Substitutions in a nanobody against a DUF2442 protein

The target is a DUF2442 domain-containing protein from Bacillota: MTGDIVRAQPLEDTILEIEYENGEVRVVNITPFLKGSLFEPLKNDSFFRKVFVNEETGTITWPNGADLCPDVLYMHSVPVSYTQKTGRVHRSSSKTGRVQP

The starting nanobody, numbered sequentially along its chain: QVQLQESGGGLVQAGSSLRLACAATGSTSNIRYMGWYRQAPGKQRGMVAIIARGGGALYADSVKGRFTISRDNAKNTVYLQMNSLKPEDTATYYCHAIQILGTRPPRPPDGYWGQGTQVTVSS

Backbone model:
């Protein structure tokens, strides 16, 4: 359904802005996913804000190894920009040669 | 720097409606998100709804179907239509705006808060 996530930006609370490789920008609330011991540290705001994109997996990750599926994130997200599928772009050339398992 | 001014709060009976408004003034370019948070006594401030410049909106589960957020980008104003109000909606409602400037080097988003407006729903 979706491609890789290429950028993540924490907003207020547990809200993230995420960008997919096709240029779509989505916003999603992470709170529903904070279940289980691996995700418990994300309830701490300073730890939550350490989210980064793991280029090998193509998704958002926290320093303790927690990550979330790009398709699940997309399904729970809403669009941010007016631009949709027509302007497809940008990072298709730049995955640094890495391949997902 | 962005200033936010809320309006529209008040005391109403359960089942009633209210419409909140929040206008942003100052350096208002690139306000990517606007929204509403609320805080009841003894509770943490929590998201009620946020809306992106393009109209995509997120809602807390407790308000879905009853509240509608909308935005007038030309006026830099966000609205919250609150229908079917319940006593548990009683809280101070805070307007929030997130500005993301395309600077070099990039900087974190700037968040701004209003002073809050009281909504009280009597049973």
């Amino acid at each position: 359904m979706t491609g890789d996530i290429v950028r993540a930006q924490p907003l207020e609370d547990t809200i993230l802005e995420i960008e997919y490789e096709n240029g779509e920008v989505r916003v999603v609330n992470i709170t529903p996913f904070l279940k289980g011991s691996l995700f418990e540290p994300l309830k701490n705001d300073s730890f939550f804000r350490k989210v980064f994109v793991n280029e090998e997996t193509g998704t958002i990750t926290w320093p303790n190894g927690a990550d979330l599926c790009p398709d699940v994130l997309y399904m729970h997200s809403v669009p941010v920009s007016y631009t949709q599928k027509t302007g497809r772009v940008h990072r298709s050339s730049s995955k640094t040669g890495r391949v997902q398992p | 720097q962005v200033q936010l001014q809320e309006s529209g709060g008040g005391l109403v009976q359960a089942g009633s409606s209210l419409r909140l408004a929040c206008a942003a003034t100052g350096s208002t370019s690139n306000i990517r998100y606007m929204g509403w948070y609320r805080q009841a006594p003894g509770k943490q401030r929590g998201m009620v709804a946020i809306i992106a410049r393009g109209g995509g909106a997120l809602y807390a589960d407790s308000v879905k179907g009853r509240f509608t957020i909308s935005r007038d980008n030309a006026k830099n104003t966000v609205y919250l239509q609150m229908n079917s109000l319940k006593p548990e909606d009683t809280a101070t409602y805070y307007c929030h705006a997130i500005q993301i400037l395309g600077t070099r080097p990039p900087r974190p988003p700037d968040g701004y808060w209003g002073q809050g407006t009281q909504v009280t729903v009597s049973s």

All structures and effects on binding are predicted by computer, not measured.

Round 1. Problem: What does R53->I do in the binder's CDR2? Solution: The modelled interface improves. R53 has no stable partner, whereas I53 just grazes target V80. A nonpolar side chain plausibly suits that valine better than a charged one, though so light a contact may not be the whole explanation. This variant becomes the template, the best design so far, on which new substitutions are made.

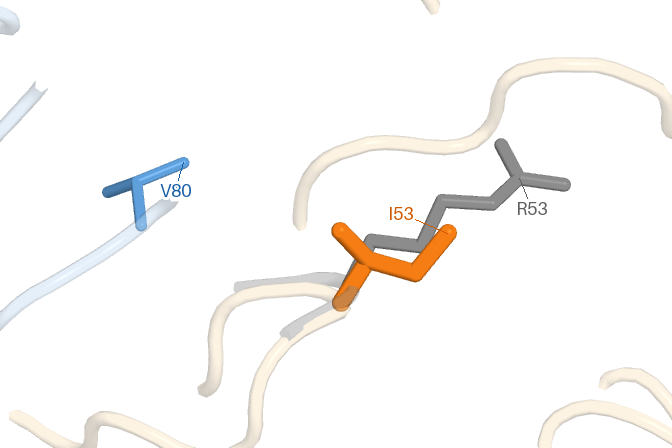
R53->I beside target V80, with the old side chain gray, the new one orange and the target blue. Each close-up shows one of several predicted models, with close polar atoms joined by dashes; the discussion ignores those that don't recur across predictions.

Round 2. Problem: How do L101->Y and T103->R fare together in CDR3? Solution: The calculation favors the pair, and both enter the template. Position 101 makes no lasting contact with either side chain. T103 makes none either, but R103 forms a salt bridge with target E19 and a backbone hydrogen bond to target R7. Binder G54 also gains a hydrogen bond between its backbone and that of target V80. The new charge pair is a likely contributor, but neither substitution is tested alone.

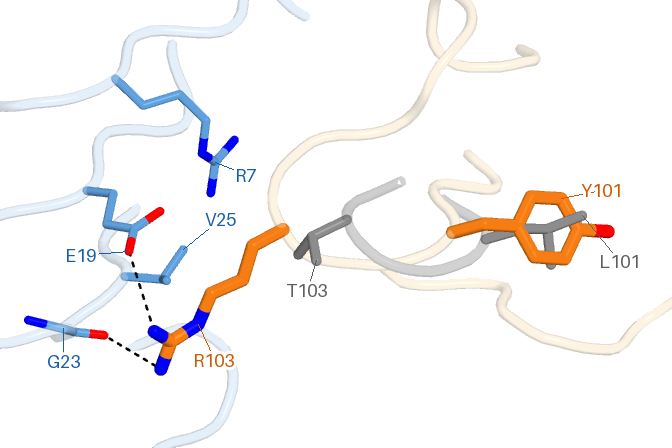
L101->Y and T103->R, with target R7, E19, G23 and V25.

Round 3. Problem: What follows from A57->S in CDR2 with R104->M in CDR3? Solution: The modelled interface deteriorates, so the template stands. Serine brushes target V78 just as alanine does. R104 rests against target R7 despite their like charges, and methionine gives up that contact. Binder G56 gains a backbone hydrogen bond with target P79, but binder R32 and G54 lose their contacts with target V80. These losses may outweigh any relief from repulsion.

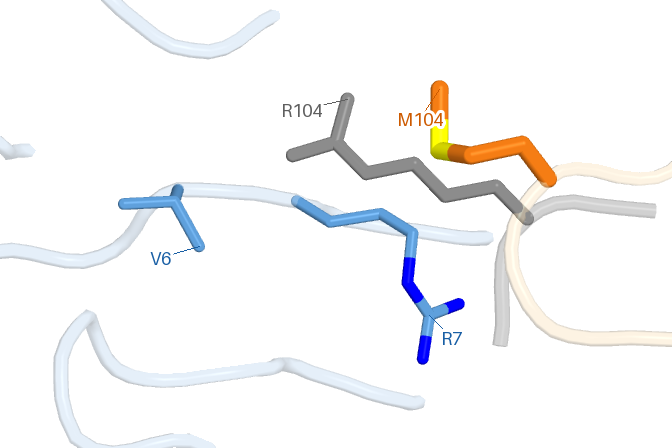
R104->M, with target V6 and R7.

Round 4. Problem: Does T28->V in CDR1 make a difference? Solution: It is disfavored by the calculation and dropped. A methyl replaces a hydroxyl, but neither side chain steadily touches the target, so the contacts do not explain the result.

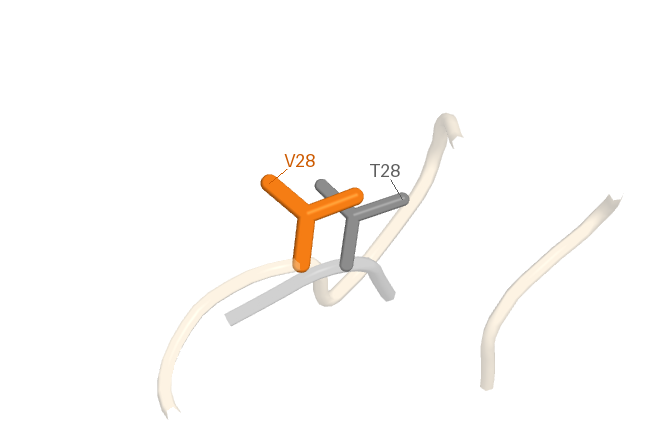
T28->V, with no target residue near enough to draw.

Round 5. Problem: What about R32->H, also in CDR1? Solution: The calculation disfavors it, and arginine stays. Although close to the positive target R7, binder R32 forms a salt bridge with target E17 and lies against target V80. The shorter, mostly neutral histidine keeps neither contact, and the bridge from binder R103 to target E19 also disappears. Reach and positive charge both seem useful here.

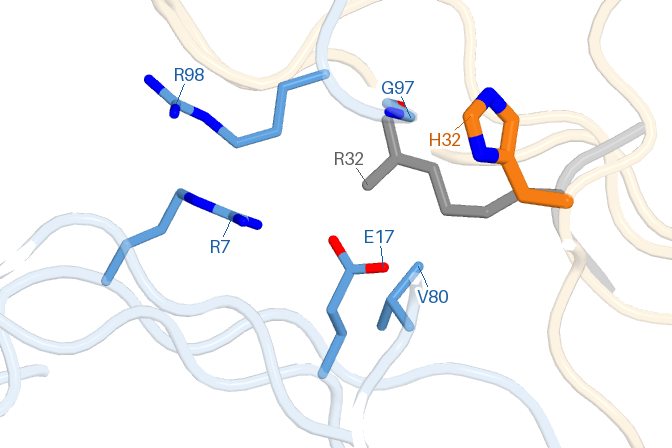
R32->H, with target residues including R7, E17 and V80.

Round 6. Problem: How does the design respond to L58->M in CDR2? Solution: Its modelled interface deteriorates sharply, and the template is unchanged. L58 nestles against target V27, V28 and V78. Methionine keeps the first two but trades V78 for the polar target N29. Branched leucine probably fits this hydrophobic patch better than a flexible, unbranched chain.

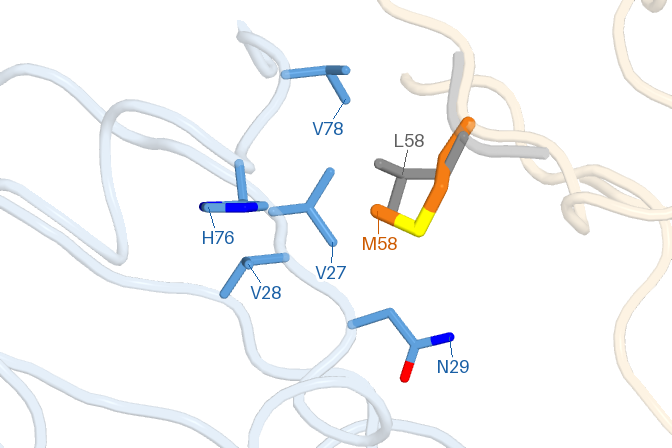
L58->M, with target V27, V28, N29, H76 and V78.

Round 7. Problem: What happens when L58->V in CDR2 accompanies R103->N in CDR3? Solution: The pair is strongly disfavored by the calculation and discarded. The nanobody cannot be placed reliably, so its new contacts are unknown. Valine shortens the side chain that meets the target's valine patch, and asparagine lacks the charge that pairs with target E19. Either could matter.

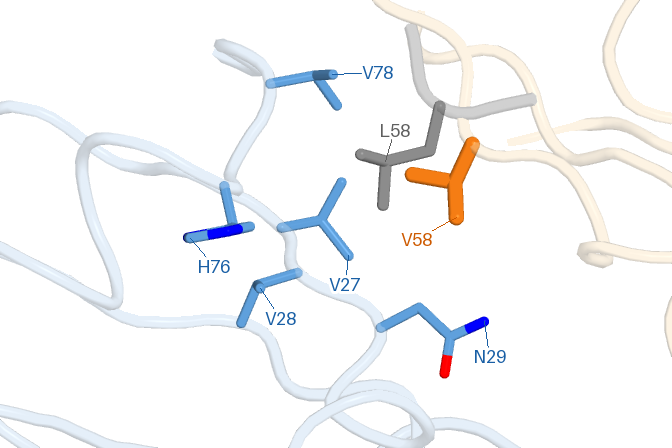
L58->V, with target V27, V28, N29, H76 and V78.

Round 8. Problem: What is the effect of P109->V in CDR3? Solution: The modelled interface deteriorates, and valine is not adopted. Both residues lie against target Q9, so the contacts offer no explanation. Replacing proline's ring with a branched side chain might alter the loop's preferred shape.

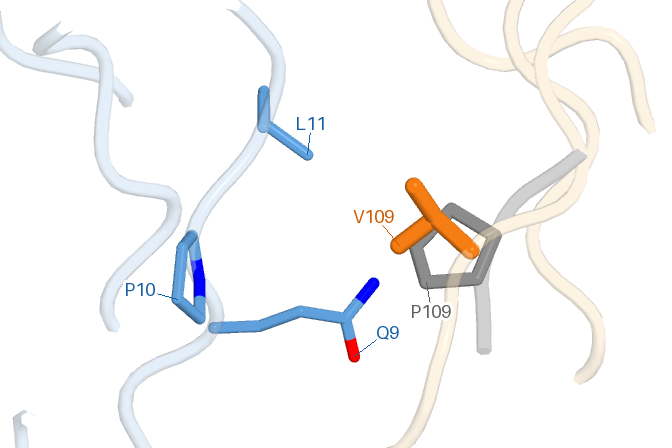
P109->V, with target Q9, P10 and L11.

Round 9. Problem: Where do G56->N in CDR2 and I98->P in CDR3 lead? Solution: The calculation heavily disfavors them, and neither is kept. In the template, G56 skims target V78 and P79, while I98 leans on target L11. The variant has no trustworthy predicted placement. Asparagine may crowd a tight spot, or proline may distort the CDR3 backbone, but their effects cannot be separated.

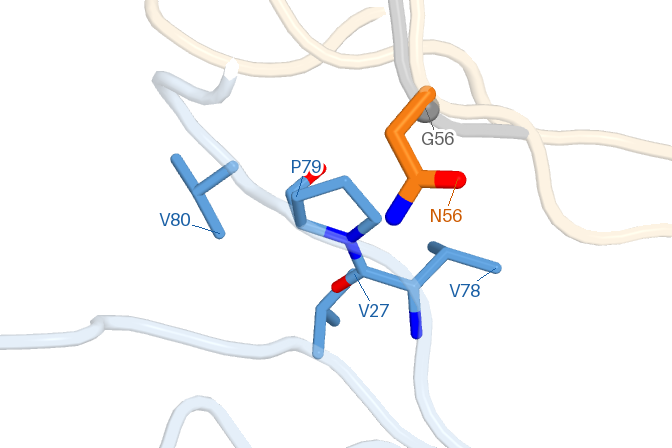
G56->N laid onto the earlier design's pose, with target V27, V78, P79 and V80.

Round 10. Problem: What does L58->V do on its own? Solution: The modelled interface deteriorates greatly, so leucine remains. Close packing on the three target valines gives way to glancing contact with target V27, N29 and V78, and binder R45 loses its salt bridge with target E12. Valine appears too short for the patch, and it causes a large predicted loss even with binder R103 intact.

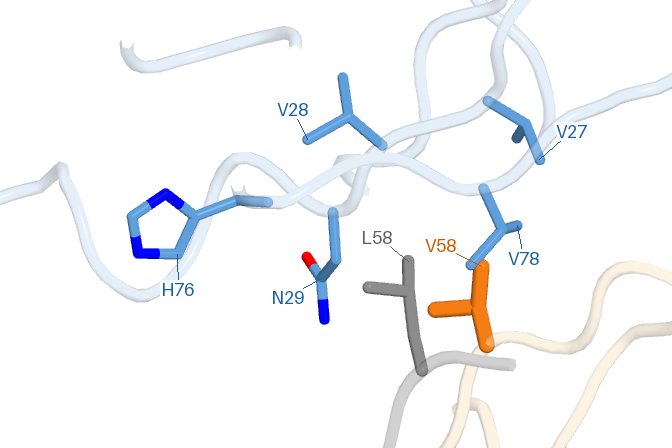
L58->V near target V27, V28, N29 and V78.

Round 11. Problem: How does I100->A in CDR3 turn out? Solution: It is strongly disfavored by the calculation and set aside. I100 only brushes target L11 and E17, yet with alanine those contacts vanish and the nanobody shifts. Binder M47 gains a backbone hydrogen bond to target D13, but binder R32 and G54 release target V80, and binder R103 loses its bridge to target E19. Isoleucine's bulk may support the arrangement that those contacts need.

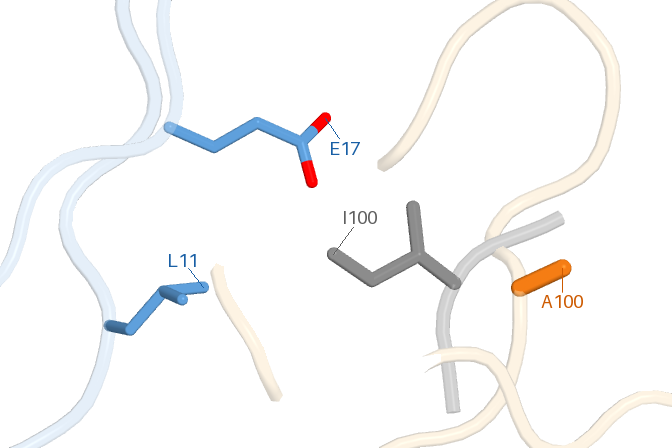
I100->A, with target L11 and E17.

Round 12. Problem: What comes of L58->W in CDR2? Solution: The modelled interface deteriorates severely, leaving the template as it is. No dependable pose emerges to compare with leucine's packing on target V27, V28 and V78. Tryptophan is also hydrophobic, but its double ring is presumably too large for this site.

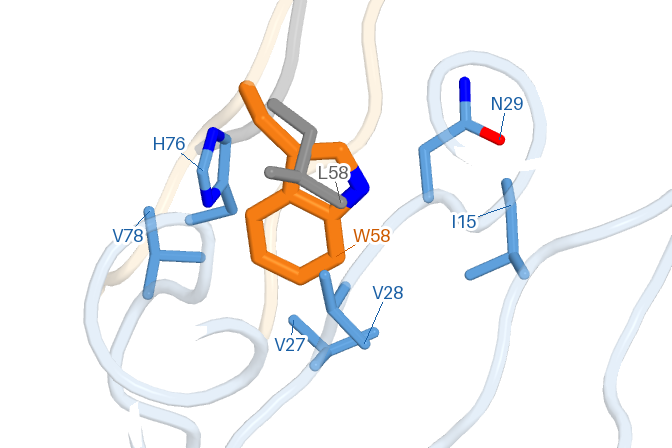
L58->W laid onto the earlier design's pose, with target I15, V27, V28, N29, H76 and V78.

Round 13. Problem: Does I50->V in CDR2 change the prediction? Solution: The modelled interface is essentially unchanged, and the template keeps isoleucine. Both side chains meet target I15, suggesting that the extra carbon is dispensable. Binder M47 gains a backbone hydrogen bond to target D13 and contact with target N29, without a clear net benefit.

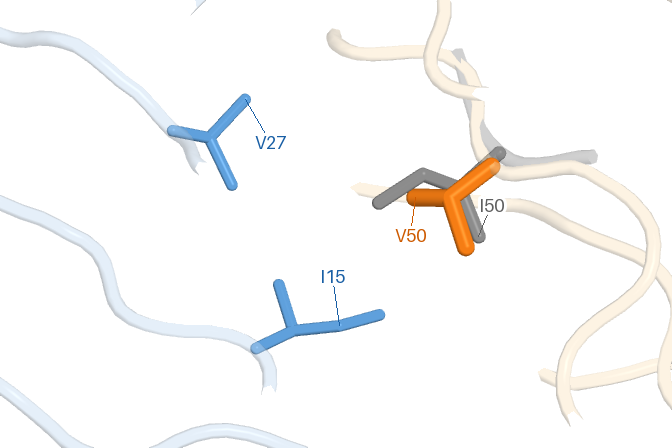
I50->V, with target I15 and V27.

Round 14. Problem: What do P109->A and G111->K do together in CDR3? Solution: The modelled interface improves, and both join the template. A109 gives up proline's contact with target Q9. Where G111 has no steady partner, K111 forms a salt bridge with target E12 and a hydrogen bond to the backbone of target L11, despite the nearby positive target R49. Binder P105 now meets target Q9, and binder P106 replaces binder I98 against target L11. The lysine's bonds and the loop's repacking may both help, but neither substitution can take sole credit.

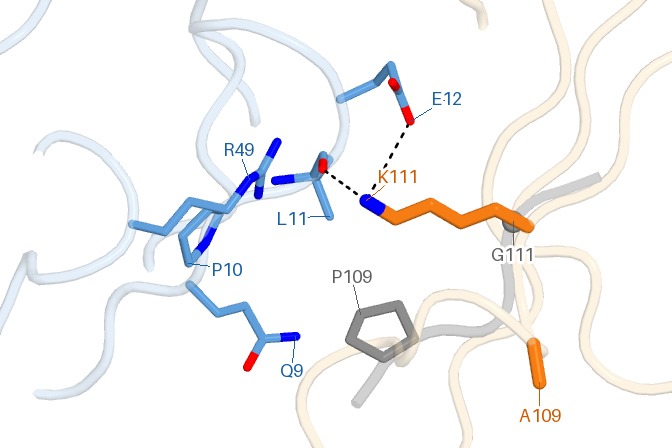
P109->A and G111->K, with target Q9, P10, L11, E12 and R49.

Round 15. Problem: How does Y33->F in CDR1 fare alongside L58->V in CDR2? Solution: The calculation disfavors this pair by a wide margin, and the template holds. F33 still touches target L11, V27 and V80 but, lacking the hydroxyl, loses the hydrogen bond and packing with target E17. V58 again only skims its patch. Binder R45 and W113 lose target E12, while binder Y37 gains a hydrogen bond to target D13 and binder M47 meets target I15. Since L58->V alone is very costly in round 10, the phenylalanine's share is uncertain.

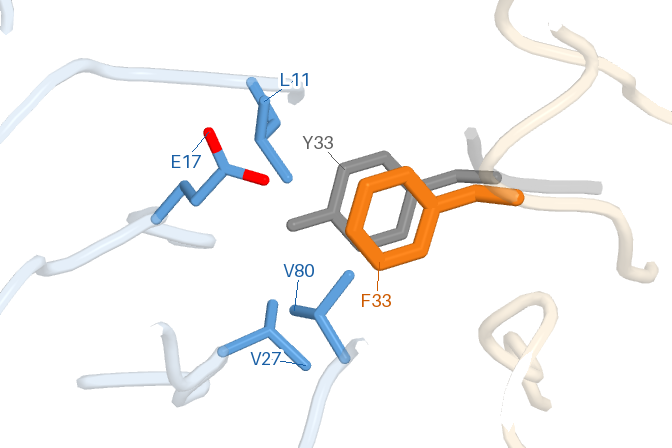
Y33->F, with target L11, E17, V27 and V80.

Round 16. Problem: What results from G56->A with L58->F, both in CDR2? Solution: The modelled interface deteriorates steeply, and neither is carried forward. A56 presses on target V80 in place of glycine's light touch on target V78 and P79. F58 keeps all three target valines and adds target N29. Binder R45 gains a salt bridge with target D13 and binder I98 regains target L11, but binder R32 loses target V80 and binder P106 loses target L11. Added bulk at either position may disturb the fit even while creating contacts.

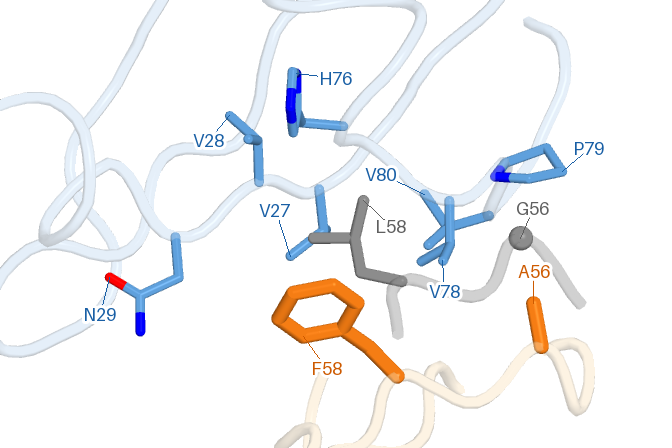
G56->A and L58->F, with target V27, V28, N29, V78, P79 and V80.

The best design overall comes from round 14 and carries R53->I, L101->Y, T103->R, P109->A and G111->K. Its interface is confidently predicted and greatly improved over the start: QVQLQESGGGLVQAGSSLRLACAATGSTSNIRYMGWYRQAPGKQRGMVAIIAIGGGALYADSVKGRFTISRDNAKNTVYLQMNSLKPEDTATYYCHAIQIYGRRPPRPADKYWGQGTQVTVSS

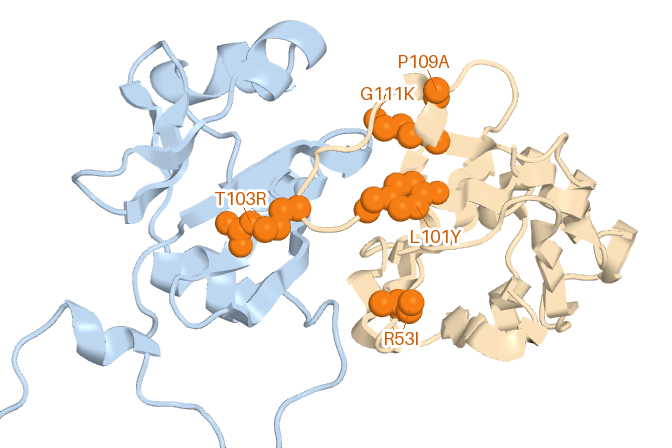
The final complex, with the target pale blue, the binder pale orange and side chains that differ from the start as orange spheres.

What does this target want from a binder? The predictions favor closely fitted hydrophobic contacts: binder L58 on target V27, V28 and V78, binder Y33 across target L11, V27 and V80 with a hydrogen bond to target E17, and isoleucine or valine at binder position 50 against target I15. Beside target V80, they prefer isoleucine to arginine at binder position 53. The favored design also answers the target's glutamates with long, positive side chains: binder R32 for E17, R103 for E19, and R45 and K111 for E12, which binder Y37, H96 and W113 also touch.

The predictions argue most strongly against replacing binder L58, since every variant that does so fares far worse, and against trimming I100 to alanine. They also disfavor H32, V28 and V109 in the binder. Enlarging binder G56 or placing proline at 98 deserves caution, although these are tested only in pairs.